User: The target is a tetratricopeptide repeat protein from Lysinibacillus.

Target sequence: MKNKAIDTMISGLKEPLTDLEKSSAFIYIGQLYVDLKEYNKASEYFHKGLKIVEHQEFYFSPNFSKIIKIFIKNEELEKATYWLENFKRRIPFDKKFSKTR

Starting nanobody, numbered sequentially along the chain: QVQLQESGGGLVQAGGSLRLSCTTSGLIFTDYGGSWFRQAPGEEREFVGAIGASGRKTDYADSVKGRFTISRDNAKNTFYLQMNSLKTEDTAVYYCAALSVYYDELDGDGLYWGQGTQVTVSS

The two are predicted to dock like this:
């Protein structure tokens, strides 16, 4: 069921989507891979999703702290540190980013 | 209060070696993975290498693989970076960072940085 949902989401990414919609889809796929305990694939999709919008304004989501946890669980300290510093720079836009510190 | 203090930097000739230390206090050391980053003037800070909290997994930037070795000594609460076969391109300020493995309940923990130590590699 989760693998079928992943295949459907990947197929949907071929449609014309905004950057925010693509990012959300990648993050959703990453979460499905967490549920499957495929943490390397989860990390890949989380990083791709965030990279799409890394220079755009977006609001904090509780999912961002969970994403950092997956990078740490995988011992991907480079990615964990990269995104923590990116989120820190967003605090002036949305104070809730201070929750990822 | 958490403190990370780098030491061991200095001037060295190309081809030489240095060992950097990052001594930590105010944290439960075995709960933290460690990383080294470096920054040359006018450049972005770049990743050098990392060691997990268990000490079993290490990662390195491609530019330093085979020349640099990261390690940790849990009895001394210290991360190390052994730098061999140094090149002039390795000249930078080197920063140590510590990142908690319990980053999942999230107020006030996570990532700490040292103040940096200068490494200068002369030709």
């Amino acid at each position: 069921m989760k693998n079928k949902a992943i295949d459907t989401m990947i197929s949907g990414l071929k449609e014309p989507l905004t950057d925010l919609e693509k990012s959300s889809a990648f993050i959703y796929i990453g979460q499905l891979y967490v549920d499957l305990k495929e943490y390397n694939k989860a990390s890949e999709y989380f990083h791709k999703g965030l990279k799409i919008v890394e220079h755009q304004e977006f609001y904090f989501s509780p999912n961002f702290s969970k994403i950092i946890k997956i990078f740490i669980k995988n011992e991907e300290l480079e990615k964990a540190t990269y995104w923590l510093e990116n989120f820190k720079r967003r605090i002036p836009f949305d104070k809730k980013f201070s929750k990822t510190r | 209060q958490v403190q990370l203090q780098e030491s061991g930097g200095g001037l060295v000739q190309a081809g030489g070696s240095l060992r950097l230390s990052c001594t930590t206090s105010g944290l439960i050391f075995t709960d933290y993975g460690g990383s080294w980053f470096r920054q040359a003037p006018g450049e972005e800070r770049e990743f050098v290498g990392a060691i997990g909290a268990s000490g079993r997994k290490t990662d390195y930037a491609d530019s330093v693989k085979g020349r640099f070795t990261i390690s940790r000594d849990n009895a001394k609460n210290t991360f190390y970076l052994q730098m061999n076969s140094l090149k002039t391109e390795d000249t930078a300020v080197y920063y140590c960072a510590a990142l908690s493995v319990y980053y999942d309940e999230l107020d006030g923990d996570g990532l700490y940085w040292g103040q940096g130590t200068q490494v200068t590699v002369s030709s």

Expert: Every structure and binding effect discussed here is computed, and none is measured.

User: The first mutant combines G34D in CDR1, A50G in CDR2 and Y103T in CDR3. G34 grazes target L77 and A50 rests against it. Y103 contacts target S65, I68, K69, I72, L84 and T100, and hydrogen-bonds to T100's backbone. What happens?

Expert: It is predicted to bind far more weakly, with no reliable placement on the target. Threonine probably cannot cover the tyrosine's broad patch, though any of the swaps could contribute. The starting design remains the template.

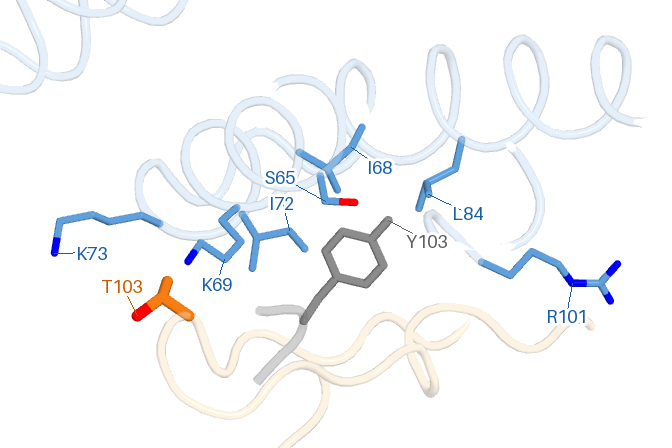
Y103T overlaid on the template's pose near target I68, I72 and L84, with old side chains gray, new ones orange and target residues blue. Only one of the repeated predictions is pictured each time, with dashes for its possible hydrogen bonds; the text follows the consensus of the predictions, so the two can differ.

User: What about L99Y, S100V and G110F, all in CDR3? L99 lies against target I72 and L84, S100 brushes I72, and G110 brushes target R101.

Expert: The modelled interface deteriorates sharply, leaving no trustworthy pose. Two added rings may crowd the loop.

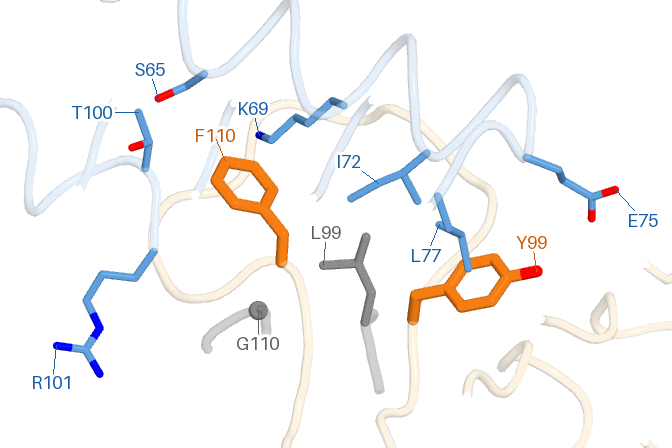
G110F and L99Y near target I72, L77 and R101.

User: And G52N with L99F? G52, in CDR2, only skims target E75, while L99 meets target I72 and L84.

Expert: This pair is far inferior by the score, and its position is uncertain. A ring may be too large at 99, but the asparagine could also be responsible.

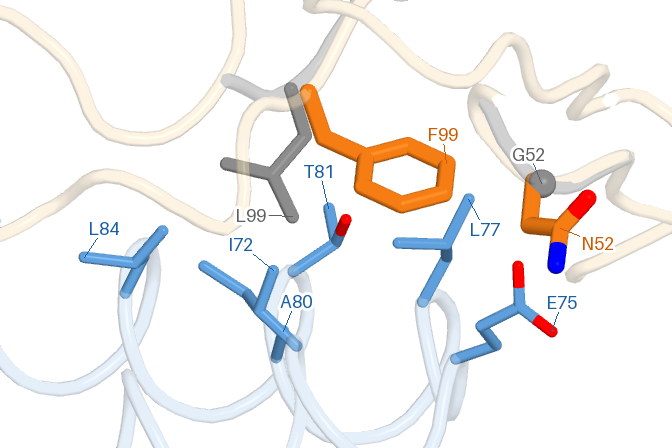
L99F and G52N overlaid on the template's pose near target I72, E75 and L84.

User: How does G52K fare alone, at that same light contact with target E75?

Expert: It is predicted to bind more weakly. The lysine reaches E75, but binder K57 loses both its contact there and its hydrogen bond to target N74's backbone. The new lysine seems to displace a better-placed one.

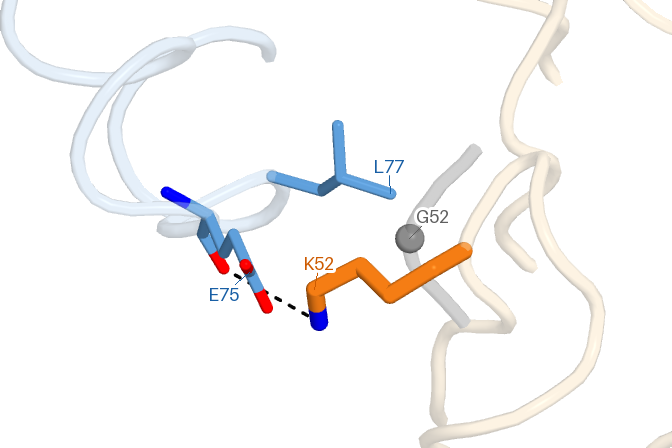
G52K beside target E75 and L77.

User: What does G110A do, where the glycine just grazes target R101?

Expert: The modelled interface improves, and this mutant becomes the template. Alanine touches R101 just as lightly, so the contacts do not explain the gain.

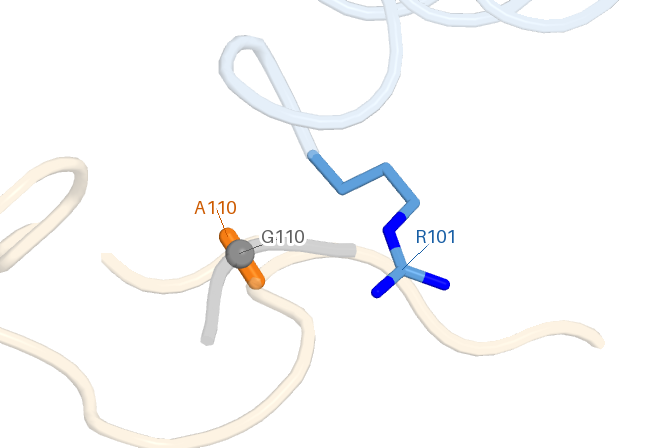
G110A beside target R101.

User: Consider S35R, A50S and Y103E. S35, in CDR1, skims target L77, A50 sits against it, and Y103 covers the patch around target I68, I72 and L84.

Expert: The combination is predicted to be strongly deleterious, and no dependable pose emerges. Placing charges against hydrophobic residues is a plausible cause.

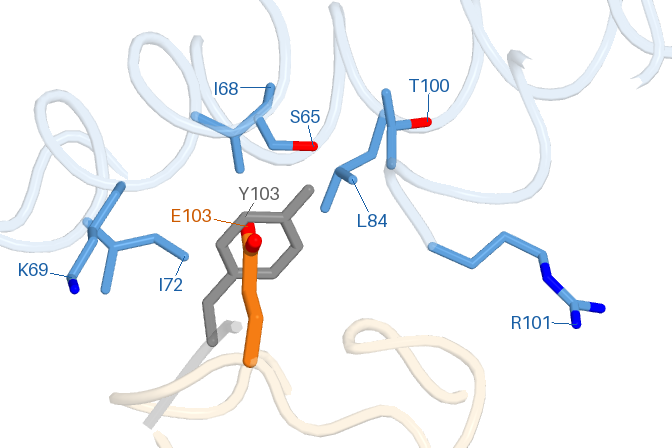
Y103E overlaid on the template's pose near target I68, I72 and L84.

User: Suppose A50S, at target L77, is paired with Y103R on that same patch?

Expert: Predicted binding is much weaker. S50 still meets L77, and binder V101 gains target I72. The new arginine hydrogen-bonds to the backbones of target T100 and R101, but of the tyrosine's packing partners it keeps only I72. That lost coverage is the likelier problem.

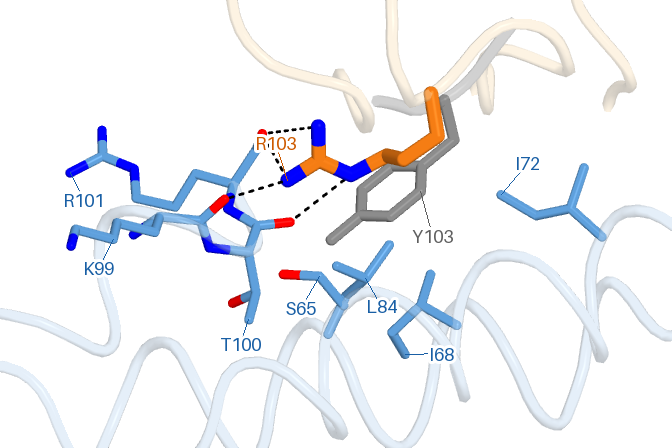
Y103R near target I72, T100 and R101.

User: How about G34Y, L99V and D104Q? G34 brushes target L77, L99 contacts target I72 and L84, and D104, in CDR3, now only grazes target K69.

Expert: This mutant is superior by the score and becomes the template. Q104 hydrogen-bonds to target S65 and the backbone of target K99. V99 lies against I72 and L77, binder A110 picks up L84, and Y34 still only brushes L77. The new bonds and rearranged packing may both help, though no swap can be credited separately.

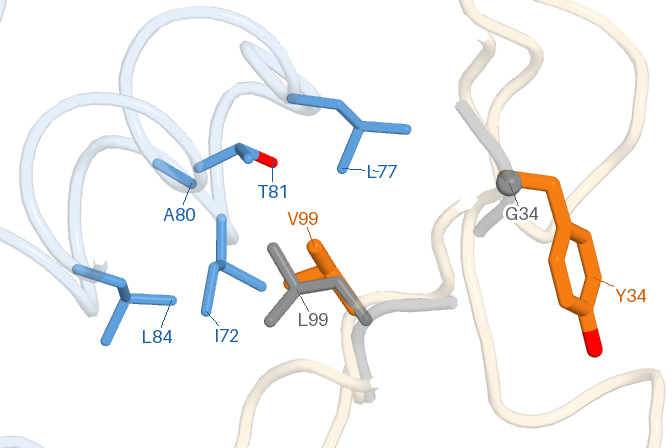
L99V and G34Y near target I72, L77 and L84.

User: What of Y103W with D109K? Y103 spans its broad patch, and D109, in CDR3, forms a salt bridge with target R101.

Expert: The modelled interface deteriorates badly. Tryptophan keeps target S65, I68 and T100 but loses K69, I72, L84 and the backbone bond, and the salt bridge disappears. Binder V101, Q104 and A110 gain contacts with target I72, K69 and R101 respectively, apparently too little to offset a poorer ring fit and a reversed charge.

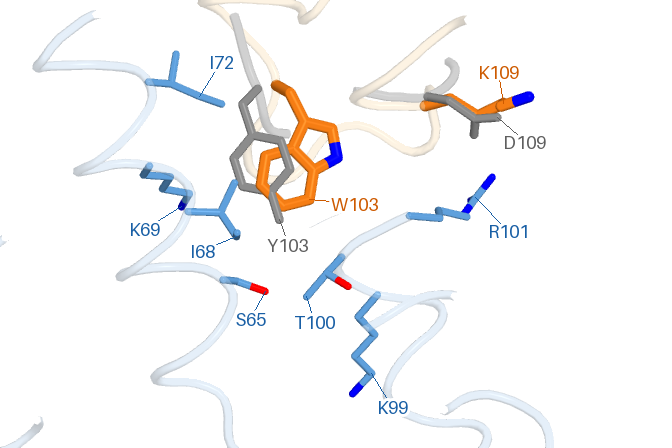
Y103W and D109K near target S65, I68, T100 and R101.

User: G33, in CDR1, makes slight contact with target L77. What does G33K do?

Expert: It is predicted to be highly deleterious, with no credible pose. There may be no room for a side chain, or the loop may need glycine's flexibility.

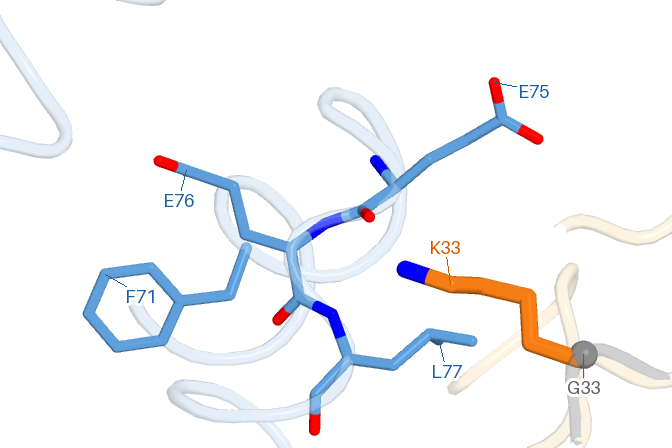
G33K overlaid on the template's pose near target E75, E76 and L77.

User: And S100G with D109R? S100 skims target I72, and D109 pairs with target R101.

Expert: The mutant is far inferior by the score and cannot be placed reliably. Arginine could repel R101, and the added glycine could loosen CDR3.

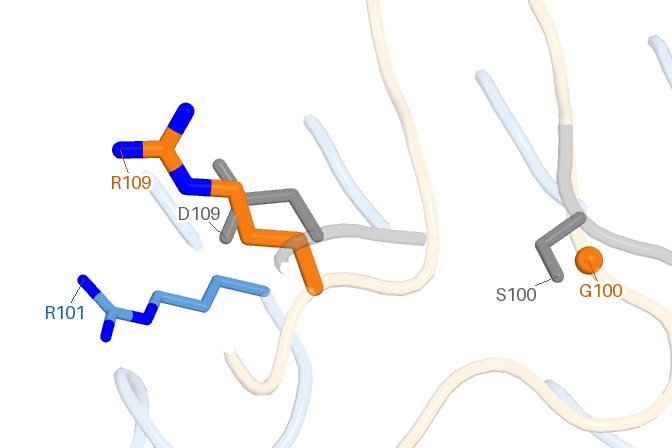
D109R and S100G with target R101.

User: What if G33, at the edge of target L77, takes the swap G33T?

Expert: Binding is predicted to weaken greatly, again without a settled pose. Since a small neutral residue fares as lysine does, the position probably needs glycine's size or backbone freedom.

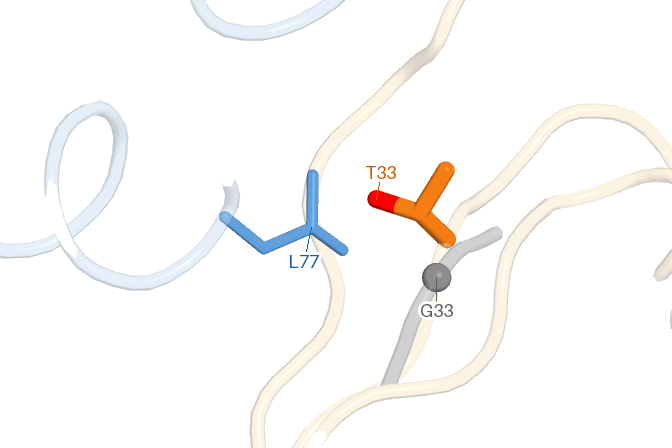
G33T beside target L77.

User: A110 now rests on target L84. How does A110Y compare?

Expert: The modelled interface deteriorates markedly. Tyrosine lies against target T100 and R101 instead, with a backbone hydrogen bond to R101. Binder V99 loses target L77, and Q104 still touches target S65 but no longer bonds to it. The bulk seems to shift CDR3.

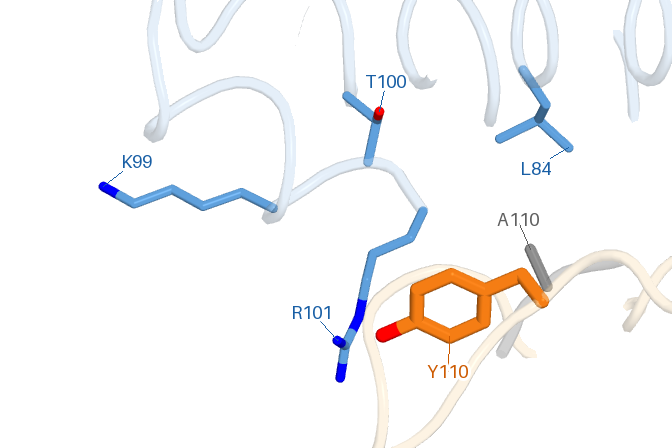
A110Y near target L84, T100 and R101.

User: What about Y102H with A110G? Y102, in CDR3, has no lasting target contact, while A110 meets target L84.

Expert: The pair is predicted to be beneficial and becomes the template. H102 has no lasting contact either, and G110 merely grazes target R101. Elsewhere, binder S54 and the backbone of A53 gain hydrogen bonds to target E75, and Q104 gains one to R101's backbone. The effect looks indirect, and since alanine scored above glycine earlier, the reversal itself need not be the cause.

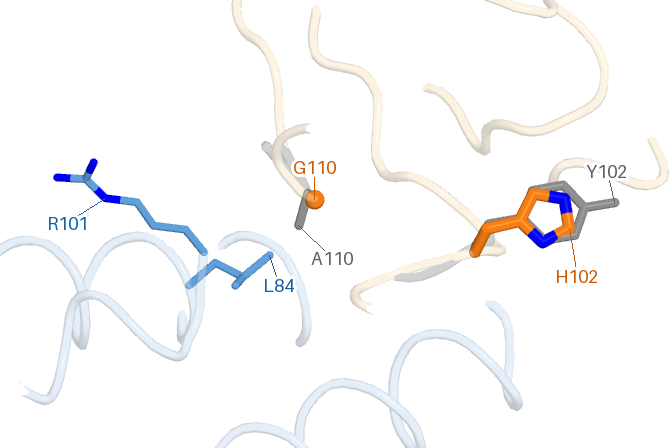
A110G and Y102H with target L84 and R101.

User: Take V99H, G110N and L111F in CDR3. V99 contacts target I72 and L77, G110 brushes target R101, and L111 lies along target T81, L84 and E85. What is the result?

Expert: It is predicted to bind far more weakly, and the pose is unresolved. All three swaps add bulk, which may overfill the interface.

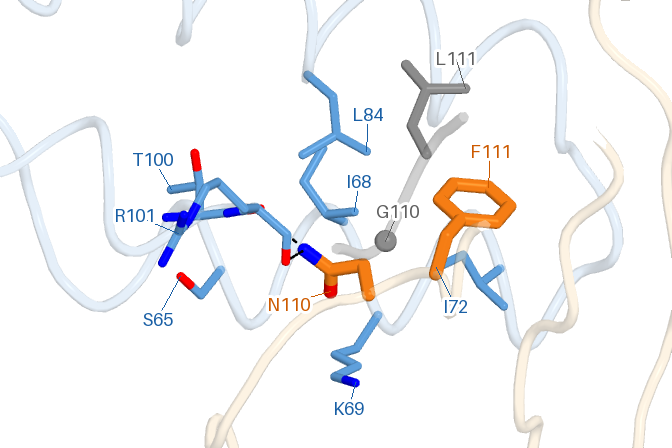
G110N and L111F with target I72, L84 and R101.

User: And G52N, V99K and Y103H? G52 skims target E75 and L77, V99 meets target I72 and L77, and Y103 now adds a hydrogen bond to target S65 to its other contacts.

Expert: By the score this is greatly inferior, with no convincing placement. A charge between hydrophobic residues and a smaller ring at 103 are both suspects.

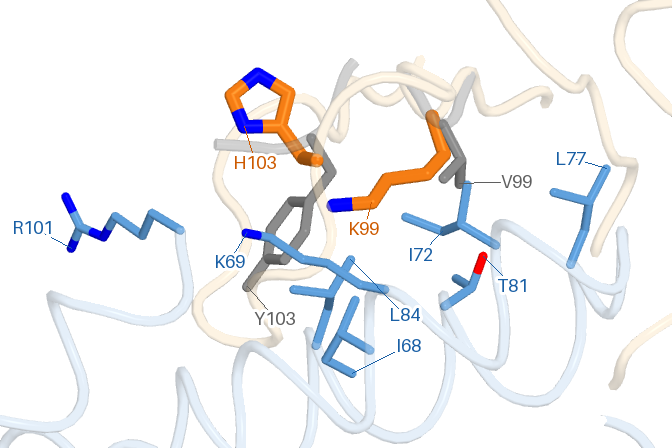
Y103H and V99K overlaid on the template's pose near target I68, I72 and L77.

User: What about Y103L alone, where tyrosine covers that patch and bonds to target S65 and T100?

Expert: The swap is predicted to be severely deleterious. Leucine keeps only target I68, and binder Q104 loses its bonds to target S65, K99 and R101. Binder V101 gains target I72, but D59 ends up near the like-charged target E78. Hydrophobicity alone seems insufficient, and the tyrosine probably positions its neighbors too.

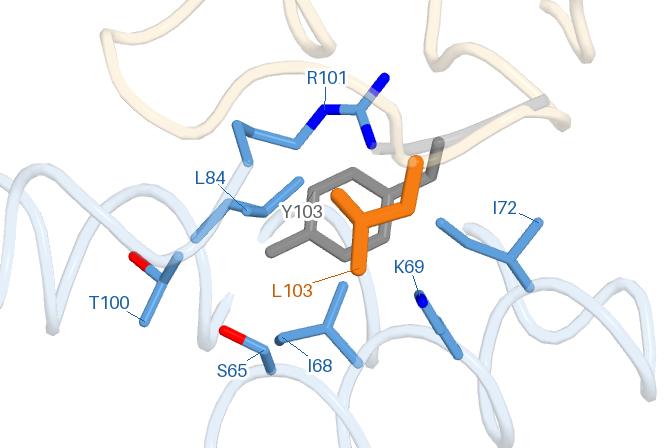
Y103L near target I68, I72 and L84.

User: How do S54A and L111F fare? S54, in CDR2, hydrogen-bonds to target E75, and L111 contacts target T81, L84 and E85.

Expert: The modelled interface deteriorates steeply, giving no reliable pose. Alanine lacks the bonding hydroxyl, and phenylalanine may fit the helix poorly; either could be responsible.

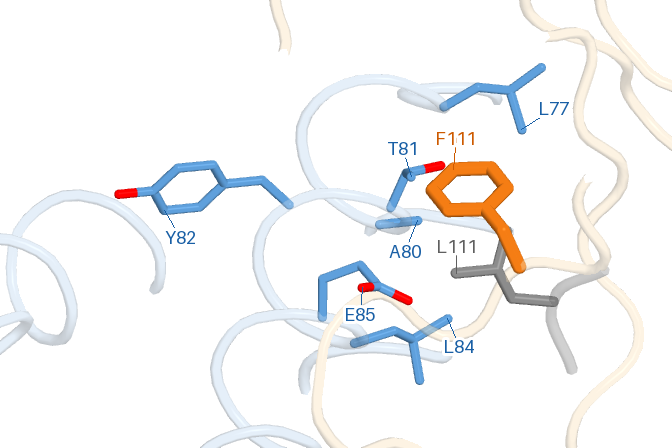
L111F overlaid on the template's pose near target T81, L84 and E85.

User: Which design comes out best overall?

Expert: The template carrying G34Y, L99V, Y102H and D104Q, with glycine restored at 110. It is predicted to bind far more tightly than the start, with a confidently modelled interface.

Final sequence: QVQLQESGGGLVQAGGSLRLSCTTSGLIFTDYGYSWFRQAPGEEREFVGAIGASGRKTDYADSVKGRFTISRDNAKNTFYLQMNSLKTEDTAVYYCAAVSVHYQELDGDGLYWGQGTQVTVSS

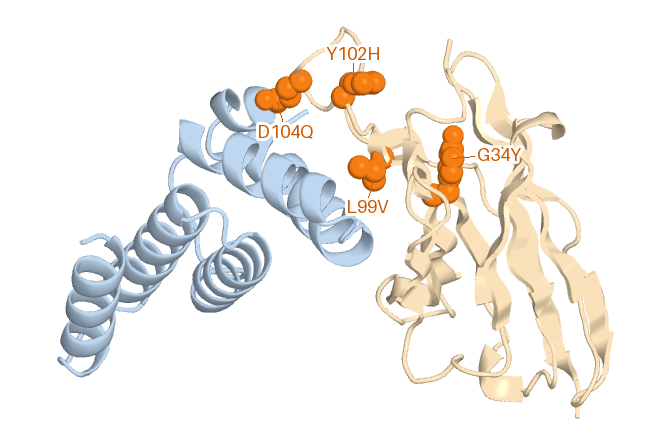
The final complex, with the target pale blue, the binder pale orange and side chains that differ from the start as orange spheres.

User: What does this target want from a binder?

Expert: The predictions favor close coverage of its helical surface around I68, I72, L77 and L84, bordered by hydrogen bonds. Binder Y103 is central, offering a broad ring and a hydroxyl, and every mutant replacing it scores far lower. Compact nonpolar residues suit the surroundings: binder V99 on target I72 and L77, A50 on L77, and L111 on T81, L84 and E85. In the framework, F37 meets target T81, F47 meets E78, and W113 contacts T81 and bonds to E85.

At the edges, the predictions favor polar partners: binder Q104 for target S65 and the K99 and R101 backbones, S54 and the A53 backbone for target E75, and K57 for target N74's backbone.

They favor keeping binder G33 and G52 and a small residue at 110. Rings or charge at binder 99, positive charge at 109 and phenylalanine at 111 also look best avoided, although those swaps appear only in combinations.